# Edits to a minibinder against a tetratricopeptide repeat protein

The target was a tetratricopeptide (TPR) repeat protein from *Allocatelliglobosispora scoriae*.

Target sequence: MLQDLGRAGEAEPLLRRALAINEQVHGPGHPDIAIRLSNLALVLRDLGRAADAEPLLGRALAINEQVHGPDHPAVAISLGNLATVLYDLGRYGEAEPLLGRVEDIRRRGKAS

Starting binder: SEEYDEETRRSVRRRLWRLYSELLAEPLREIAAVESSGDPEAAEEAARQAEAKIRRYARQLQRFQLDEPEGEILALLQ

Here is the predicted structure of the unmutated complex.
């Protein structure tokens, strides 16, 4: 646990630089950016910094919605990640509608 | 009220746990499908992606297990 926190602290600056480079090469709305934002957000969560992770996951969600449409499985994963961060922050009422969307998307995917 | 907030917390926590339990089951099914594909390069890549998903989703499940028995997680994987 403490050893993992040390590795996360070392990873954060590298992930931020990789994100900045990717934004410059591909532009801020490219689907690879959503993946990098989510990875950085996971590191921030491991460090106990859920508040810092939230805006990154909000951006990742917006990119996935724009690129794939609002009912795509990638959007459900982004919604789940954001709901997890909101749960960590004690913002349960905000997490509920996101989980409703997750469940709707996944139910439709199974019915198809 | 405090009772409403606690009930909401437990509901959200259970729904997140269910989500990641289901997401964890998907890469296990993908490994089975990959083994039957007959394309070793595709099989290795798919297995590598499945491993990453398994690690990610298992970590998320661990965060939501404070009050849940470990046996329920194993049952969901079947």
């Amino acid at each position: 646990m403490l050893q993992d926190l040390g590795r996360a602290g070392e990873a954060e600056p590298l992930l931020r630089r990789a994100l900045a480079i990717n934004e410059q090469v591909h532009g801020p709305g490219h689907p690879d950016i959503a993946i990098r934002l989510s990875n950085l957000a996971l590191v921030l969560r491991d460090l106990g910094r859920a508040a810092d992770a939230e805006p990154l996951l909000g951006r990742a969600l917006a990119i996935n919605e724009q690129v794939h449409g609002p009912d795509h499985p990638a959007v459900a994963i982004s919604l789940g990640n954001l709901a997890t961060v909101l749960y960590d922050l004690g913002r349960y009422g905000e997490a509920e509608p996101l989980l409703g969307r997750v469940e709707d998307i996944r139910r439709r995917g199974k019915a198809s | 009220s405090e009772e409403y907030d606690e009930e909401t917390r437990r509901s959200v926590r259970r729904r997140l746990w269910r989500l990641y339990s289901e997401l964890l089951a998907e890469p296990l099914r993908e490994i089975a499908a990959v083994e039957s594909s007959g394309d070793p390069e595709a099989a290795e890549e798919a297995a590598r992606q499945a491993e990453a998903k398994i690690r990610r989703y298992a970590r998320q499940l661990q965060r939501f297990q404070l009050d849940e028995p470990e046996g329920e997680i194993l049952a969901l994987l079947q």

All structures and binding effects were predicted from computer models of the interface, and none was measured.

## Design 1

The starting binder, which served as the first parent, received Q60→N + L61→M in helix 2. Q60 had hydrogen-bonded to target R45, while L61 had no consistent contact. The pair was expected to leave binding essentially as it was, and was not retained. The shorter amide of N60 still reached target R45, and M61 stayed out of contact.

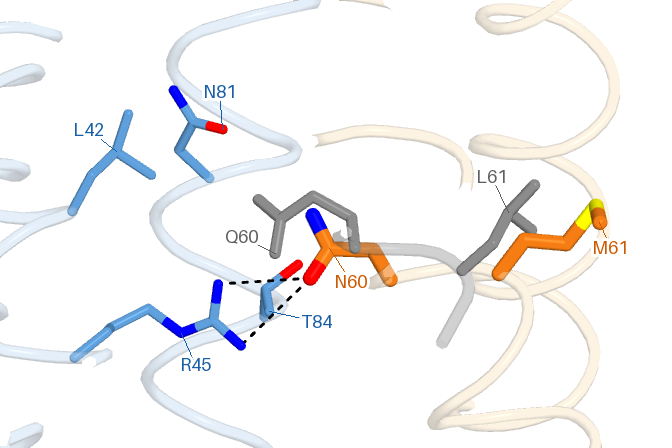
Q60→N + L61→M near target L42, R45, N81 and T84, with old side chains in gray, new ones in orange and target residues in blue. In every panel, a dashed line is a polar contact in that particular model; the description keeps to bonds found in a majority of the models.

## Design 2

D5→E + L23→E altered two helix 1 residues: D5 had grazed target Y92, and L23 had rested against target R106. Our calculations indicated that the edits disfavored complex formation, so the parent stood. E5 packed on target Y92 and E23 paired with R106, but binder E22 and E26 lost salt bridges to target K110 and R106, respectively. A third acid may have merely competed for the same basic patch.

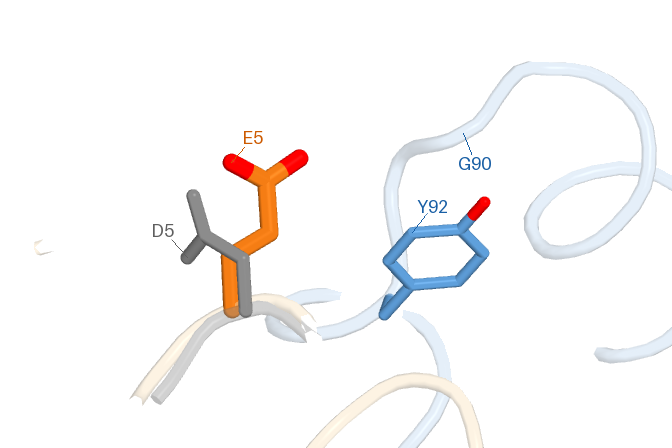
D5→E beside target G90 and Y92.

## Design 3

In L19→E + E26→K, L19 had packed against target V102 and R106, and E26 had formed a salt bridge with that arginine. For predicted binding, the pair was highly detrimental and was dropped. No reliable complex could be modelled. A carboxylate on a nonpolar surface and a lysine facing an arginine were both plausible causes.

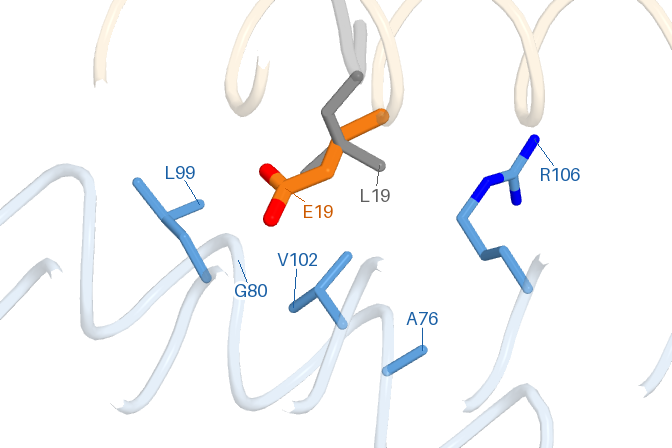
L19→E overlaid on the parent's pose, near target L99, V102 and R106.

## Design 4

L19→F + E22→Q replaced the leucine lying on target V102 and R106 and the glutamate bridging target R106 and K110. Bearing these edits, the binder was predicted to bind with about the same strength, and the parent was kept. F19 contacted target I77, G80 and V102, while Q22 hydrogen-bonded to R106. Position 19 apparently had room for a larger hydrophobic group.

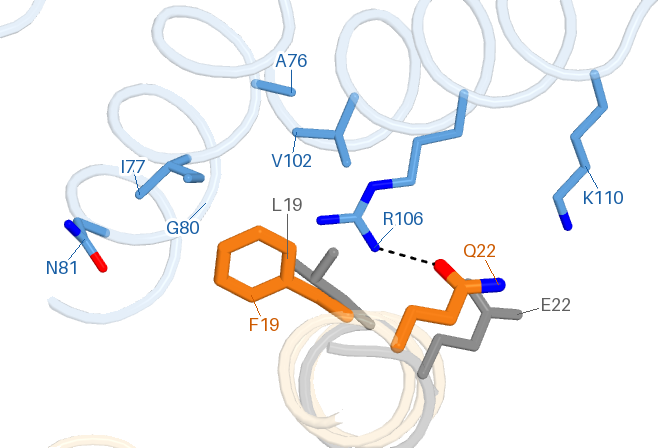
L19→F + E22→Q near target I77, G80, V102, R106 and K110.

## Design 5

Next came L16→F + R63→K. L16 had sat among target A83, T84, Y87 and L99, and R63 had paired with target D88 while lying against the like-charged R45. So edited, the binder was predicted to bind less strongly and was set aside. F16 kept the same neighbors, but K63 largely withdrew, and binder V12 lost target Y92 and A95. Either displacement by the bulky ring or the lost salt bridge could have contributed.

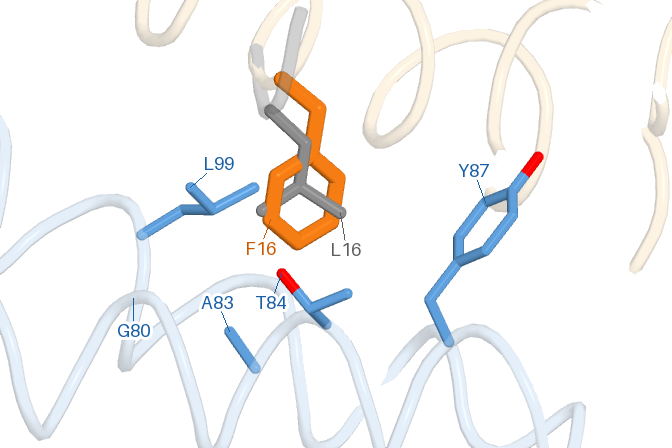
L16→F among target A83, T84, Y87 and L99.

## Design 6

V12→R + R63→N changed the valine nestled among target Y87, Y92, A95 and L99, along with the arginine next to target R45 and D88. The predicted effect was a large reduction in binding, and the edits were discarded. The variant could not be placed on the target with confidence. Forcing a long, charged side chain into a compact hydrophobic site seemed the likelier cause, although the edits were not separated.

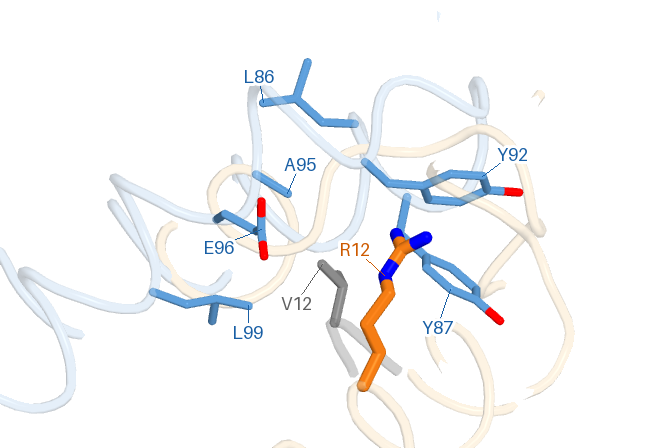
V12→R overlaid on the parent's pose, among target Y87, Y92, A95 and L99.

## Design 7

T8→Q + R13→E involved a threonine touching target Y92 and E96 and an arginine lying on target Y87. These edits were expected to make little difference to binding, leaving the parent in place. Q8 preserved both contacts, and E13 packed on target Y87 and hydrogen-bonded to it. Tolerance of the charge reversal suggested that position 13 contributed mainly through its aliphatic stem.

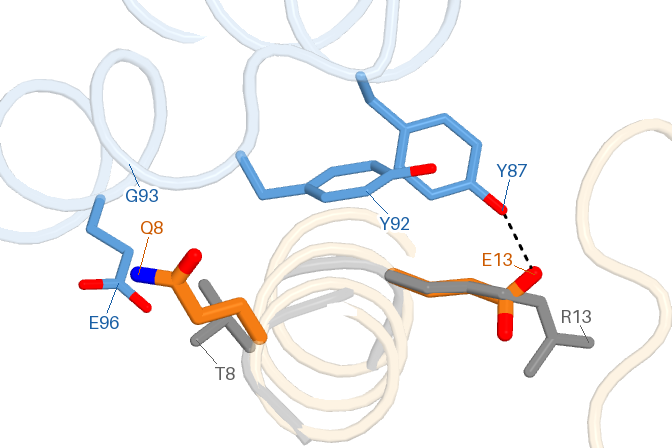
T8→Q + R13→E near target Y87, Y92 and E96.

## Design 8

Before R9→H + R63→E, R9 had packed on target Y87 and Y92 and hydrogen-bonded to Y87, while R63 had contacted target R45 and D88. Our calculations indicated that the pair was roughly neutral toward complex formation, and it was not adopted. H9 reproduced the arginine's contacts. E63 traded target D88 for a salt bridge with R45, but binder Q60 lost its hydrogen bond to R45, perhaps cancelling any gain.

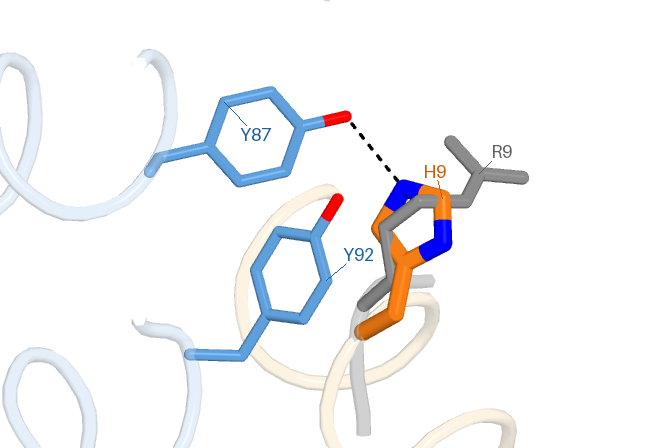
R9→H beside target Y87 and Y92.

## Design 9

R9→Y + L16→K replaced the arginine on target Y87 and Y92 and the leucine surrounded by target A83, T84, Y87 and L99. In terms of predicted binding, the combination was severely detrimental and went no further. Modelling gave no dependable binding mode. Burying a lysine without an acidic partner was probably costly, though a contribution from Y9 could not be excluded.

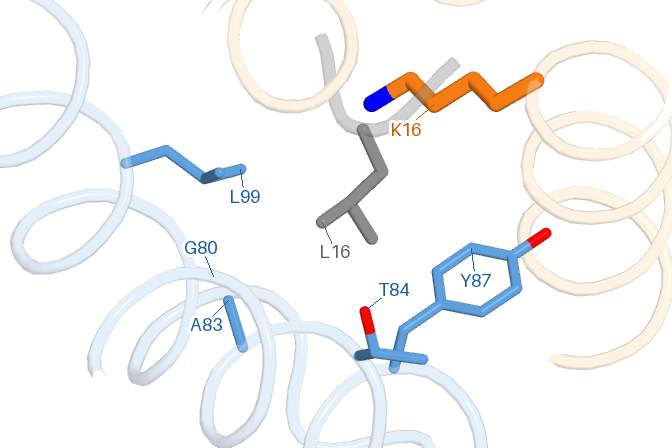
L16→K overlaid on the parent's pose, among target A83, T84, Y87 and L99.

## Design 10

In E22→A + F64→E, E22 had paired with target R106 and K110, and F64 had covered target T84 and Y87 from helix 2. With these edits, the binder was predicted to bind less strongly, so the parent remained. Both new side chains made only marginal contact. The cost may have come from truncating residue 22, from placing a charge beside the hydrophobic center of the interface, or from both.

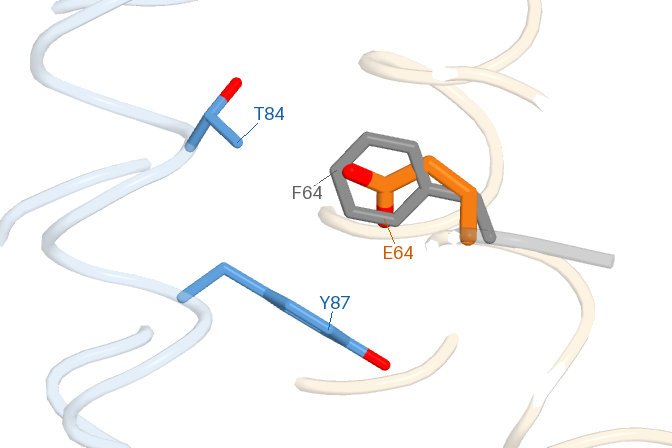
F64→E beside target T84 and Y87.

## Design 11

Y57→E + R63→E altered a tyrosine that only brushed target I77 and the arginine adjoining target R45 and D88. If edited this way, the binder was expected to bind more weakly, and the pair was rejected. E57 made no lasting contact, while E63 paired with target R45 but approached the like-charged D46. Because R63→E had been tolerated in design 8, suspicion fell on Y57→E, although its contacts offered little explanation.

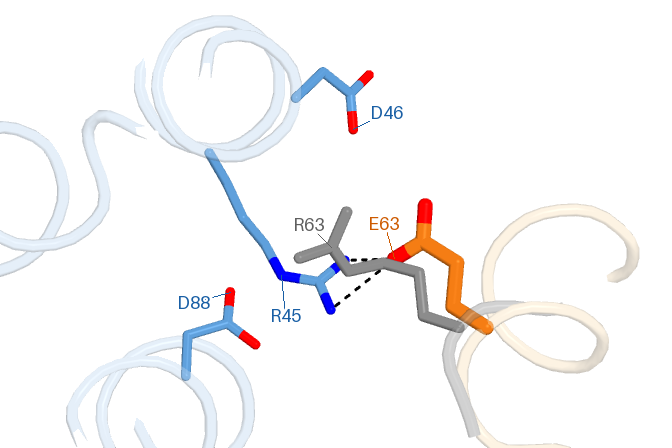
R63→E near target R45, D46 and D88.

## Design 12

E22→D + L23→Y changed two residues facing target R106: E22 had bridged it and target K110, and L23 had packed against it. The calculated effect was to reduce binding, and neither edit was kept. The shorter D22 reached only R106, Y23 gained no new partner, and binder Y20 lost its hydrogen bond to the target G80 backbone. The larger ring thus appeared to offer nothing to offset these losses.

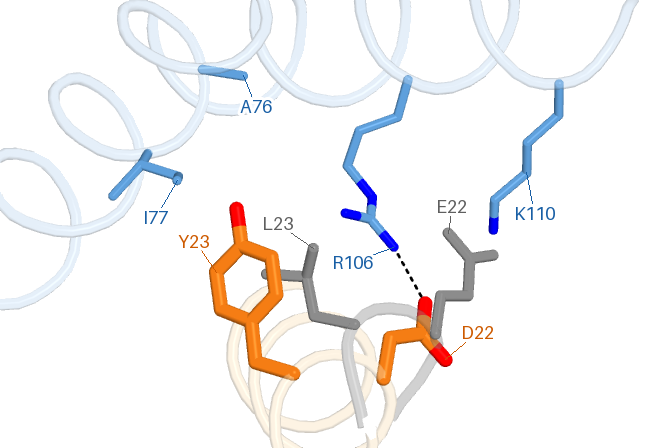
E22→D + L23→Y near target A76, I77, R106 and K110.

## Design 13

V12→W + R13→Y edited the valine enclosed by target Y87, Y92, A95 and L99 and the adjacent arginine on Y87. The pair was expected to weaken binding greatly and was abandoned. No trustworthy complex emerged. Together with design 6, this suggested that position 12 lacked space for a large side chain, whether charged or hydrophobic, although neither edit there was tested alone.

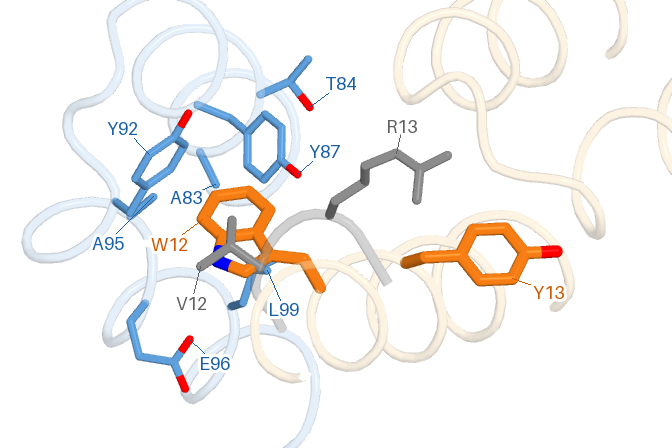
V12→W + R13→Y overlaid on the parent's pose, near target Y87, Y92, A95 and L99.

## Design 14

S11→R + P27→A changed two helix 1 residues, neither of which had touched the target consistently. Our calculations indicated that the edits favored complex formation, and this design became the parent. R11 formed a salt bridge with target E96, while A27 made no contact. Binder V12 shifted from target A95 and L99 toward E96, and binder L23 met target I77. The new charge pair may have helped, as may the removal of a helix-disrupting proline.

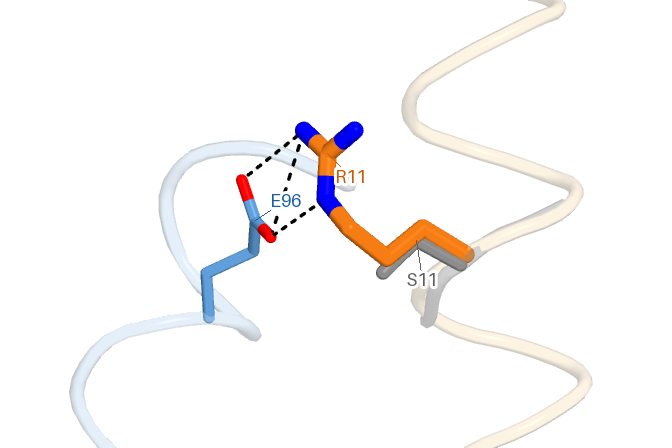
S11→R beside target E96.

## Design 15

The new parent received T8→Q + R63→Q. T8 had touched target Y92 and E96, and R63 had lain against the like-charged target R45. For predicted binding, the pair was about neutral and was not carried forward. Q8 hydrogen-bonded to target E96 and Q63 to target R45. Such exposed hydrogen bonds probably gained little over those available from water.

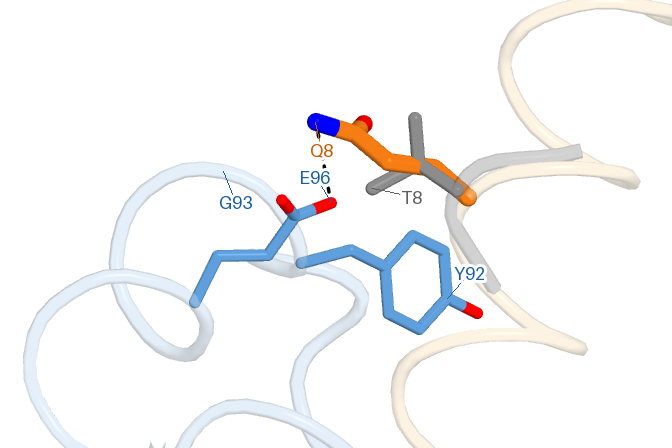
T8→Q near target Y92, G93 and E96.

## Design 16

In T8→Q + R9→K, T8 had contacted target Y92 and E96, while R9 had packed on target Y87 and Y92 and hydrogen-bonded to Y87. Carrying these edits, the binder had essentially unchanged predicted affinity, and the parent stood. Q8 kept only target Y92, and K9 covered both tyrosines without the hydrogen bond, implying that this bond was dispensable.

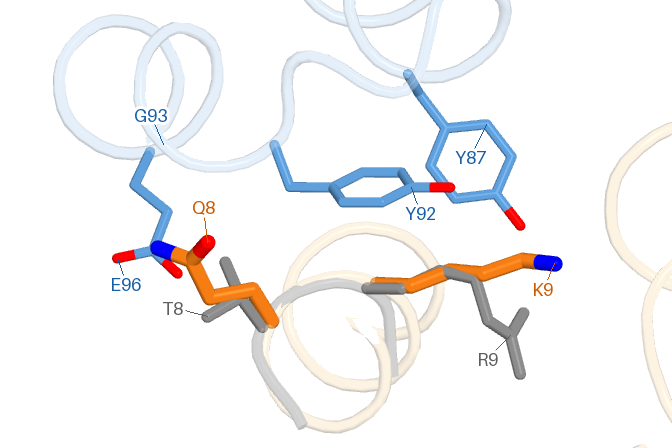
T8→Q + R9→K near target Y87, Y92 and E96.

## Design 17

E22→H + E26→D altered the two glutamates paired with target R106, of which E22 also reached target K110. Once edited, the binder was predicted to bind about as strongly, and the parent was retained. H22 scarcely reached R106, but D26 kept its salt bridge. A charge at position 22 therefore seemed unnecessary, consistent with design 4.

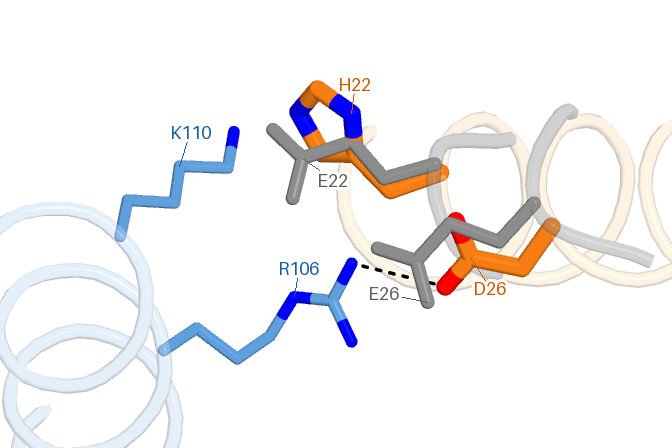
E22→H + E26→D beside target R106 and K110.

## Design 18

Before R15→Y + F64→M, R15 had lain on target L99 and paired with target E96 and E103, and F64 had packed on target T84 and Y87. The predicted effect was to leave binding much as it was, so the edits were not kept. Y15 retained only L99, M64 lost regular contact, and binder V12 regained target L99. Packing around that leucine may have compensated for the lost salt bridges, and the F64 ring appeared nonessential.

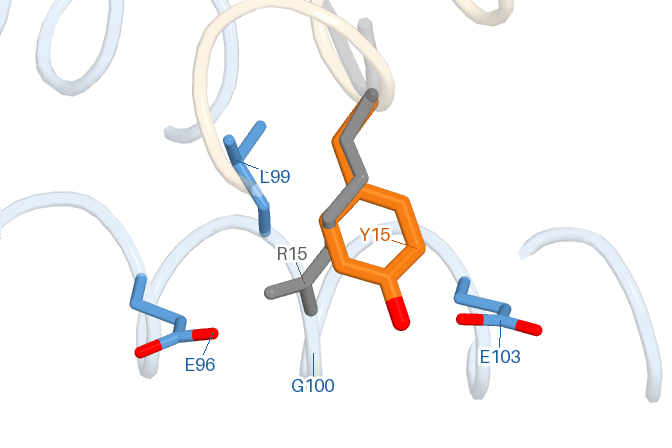
R15→Y near target E96, L99, G100 and E103.

## Design 19

D5→E + L23→W changed the aspartate that skimmed target Y92 and the leucine now resting on target I77. The pair was expected to improve binding, and this design replaced the parent. E5 packed on target Y92, W23 spanned target I77 and G80, and binder Y20 packed on target T84. Glycine's lack of a side chain probably left a hollow that the broad indole could fill. D5→E had also appeared in design 2, where predicted binding fell, which pointed to W23 without isolating it.

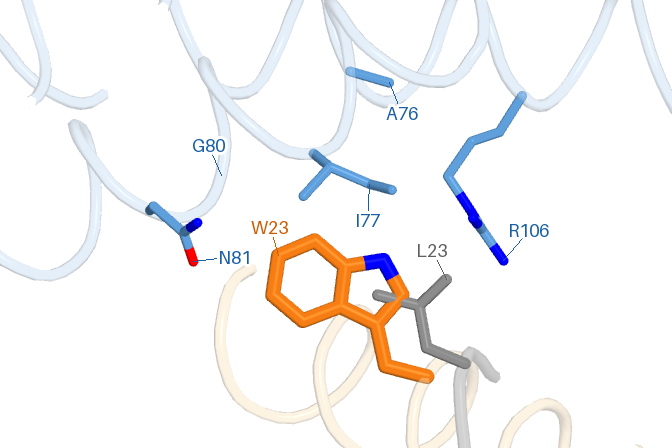
L23→W near target A76, I77, G80, N81 and R106.

## Final design

Design 19 was the best overall, combining D5→E + S11→R + L23→W + P27→A. Its interface was modelled with confidence, and its predicted binding far exceeded that of the starting binder.

Final binder: SEEYEEETRRRVRRRLWRLYSEWLAEALREIAAVESSGDPEAAEEAARQAEAKIRRYARQLQRFQLDEPEGEILALLQ

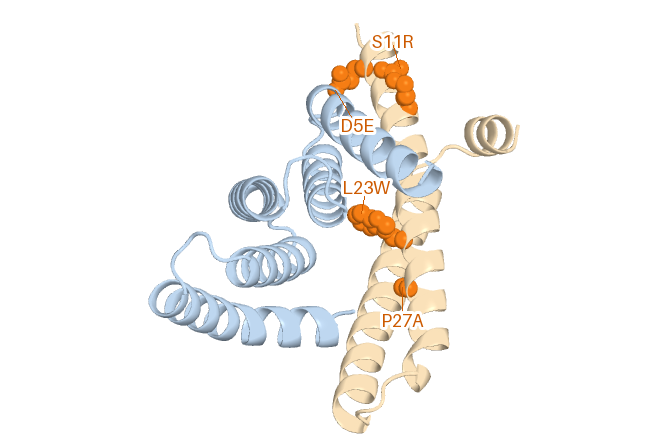
The final complex, with the target in pale blue, the binder in pale orange and side chains that differ from the start as orange spheres.

## What the predictions favored

The predictions favored a hydrophobic stripe along binder helix 1: a small V12 by target Y87 and Y92, L16 among target A83, T84, Y87 and L99, and leucine or phenylalanine at 19 on target V102. Binder Y20 hydrogen-bonded to target T84 throughout the change from starting to final design, or at least at both ends of it. At 23, the preferred design had tryptophan over target I77 and G80, whereas those with glutamate or tyrosine fared worse.

Complementary charges flanked this stripe, with binder R11 and R15 facing the acidic target E96 and E103, and binder E22 and E26 facing target R106. Alanine replaced proline at 27. Binder positions 8, 9, 13, 15, 22, 60 and 63 each accepted some replacements without a predicted gain.

Because edits came in pairs, individual effects remained inferences. The predictions argued most strongly against designs with a large residue at 12 or a charge at 16 or 19, and less strongly against those with phenylalanine at 16 or glutamate at 57 or 64.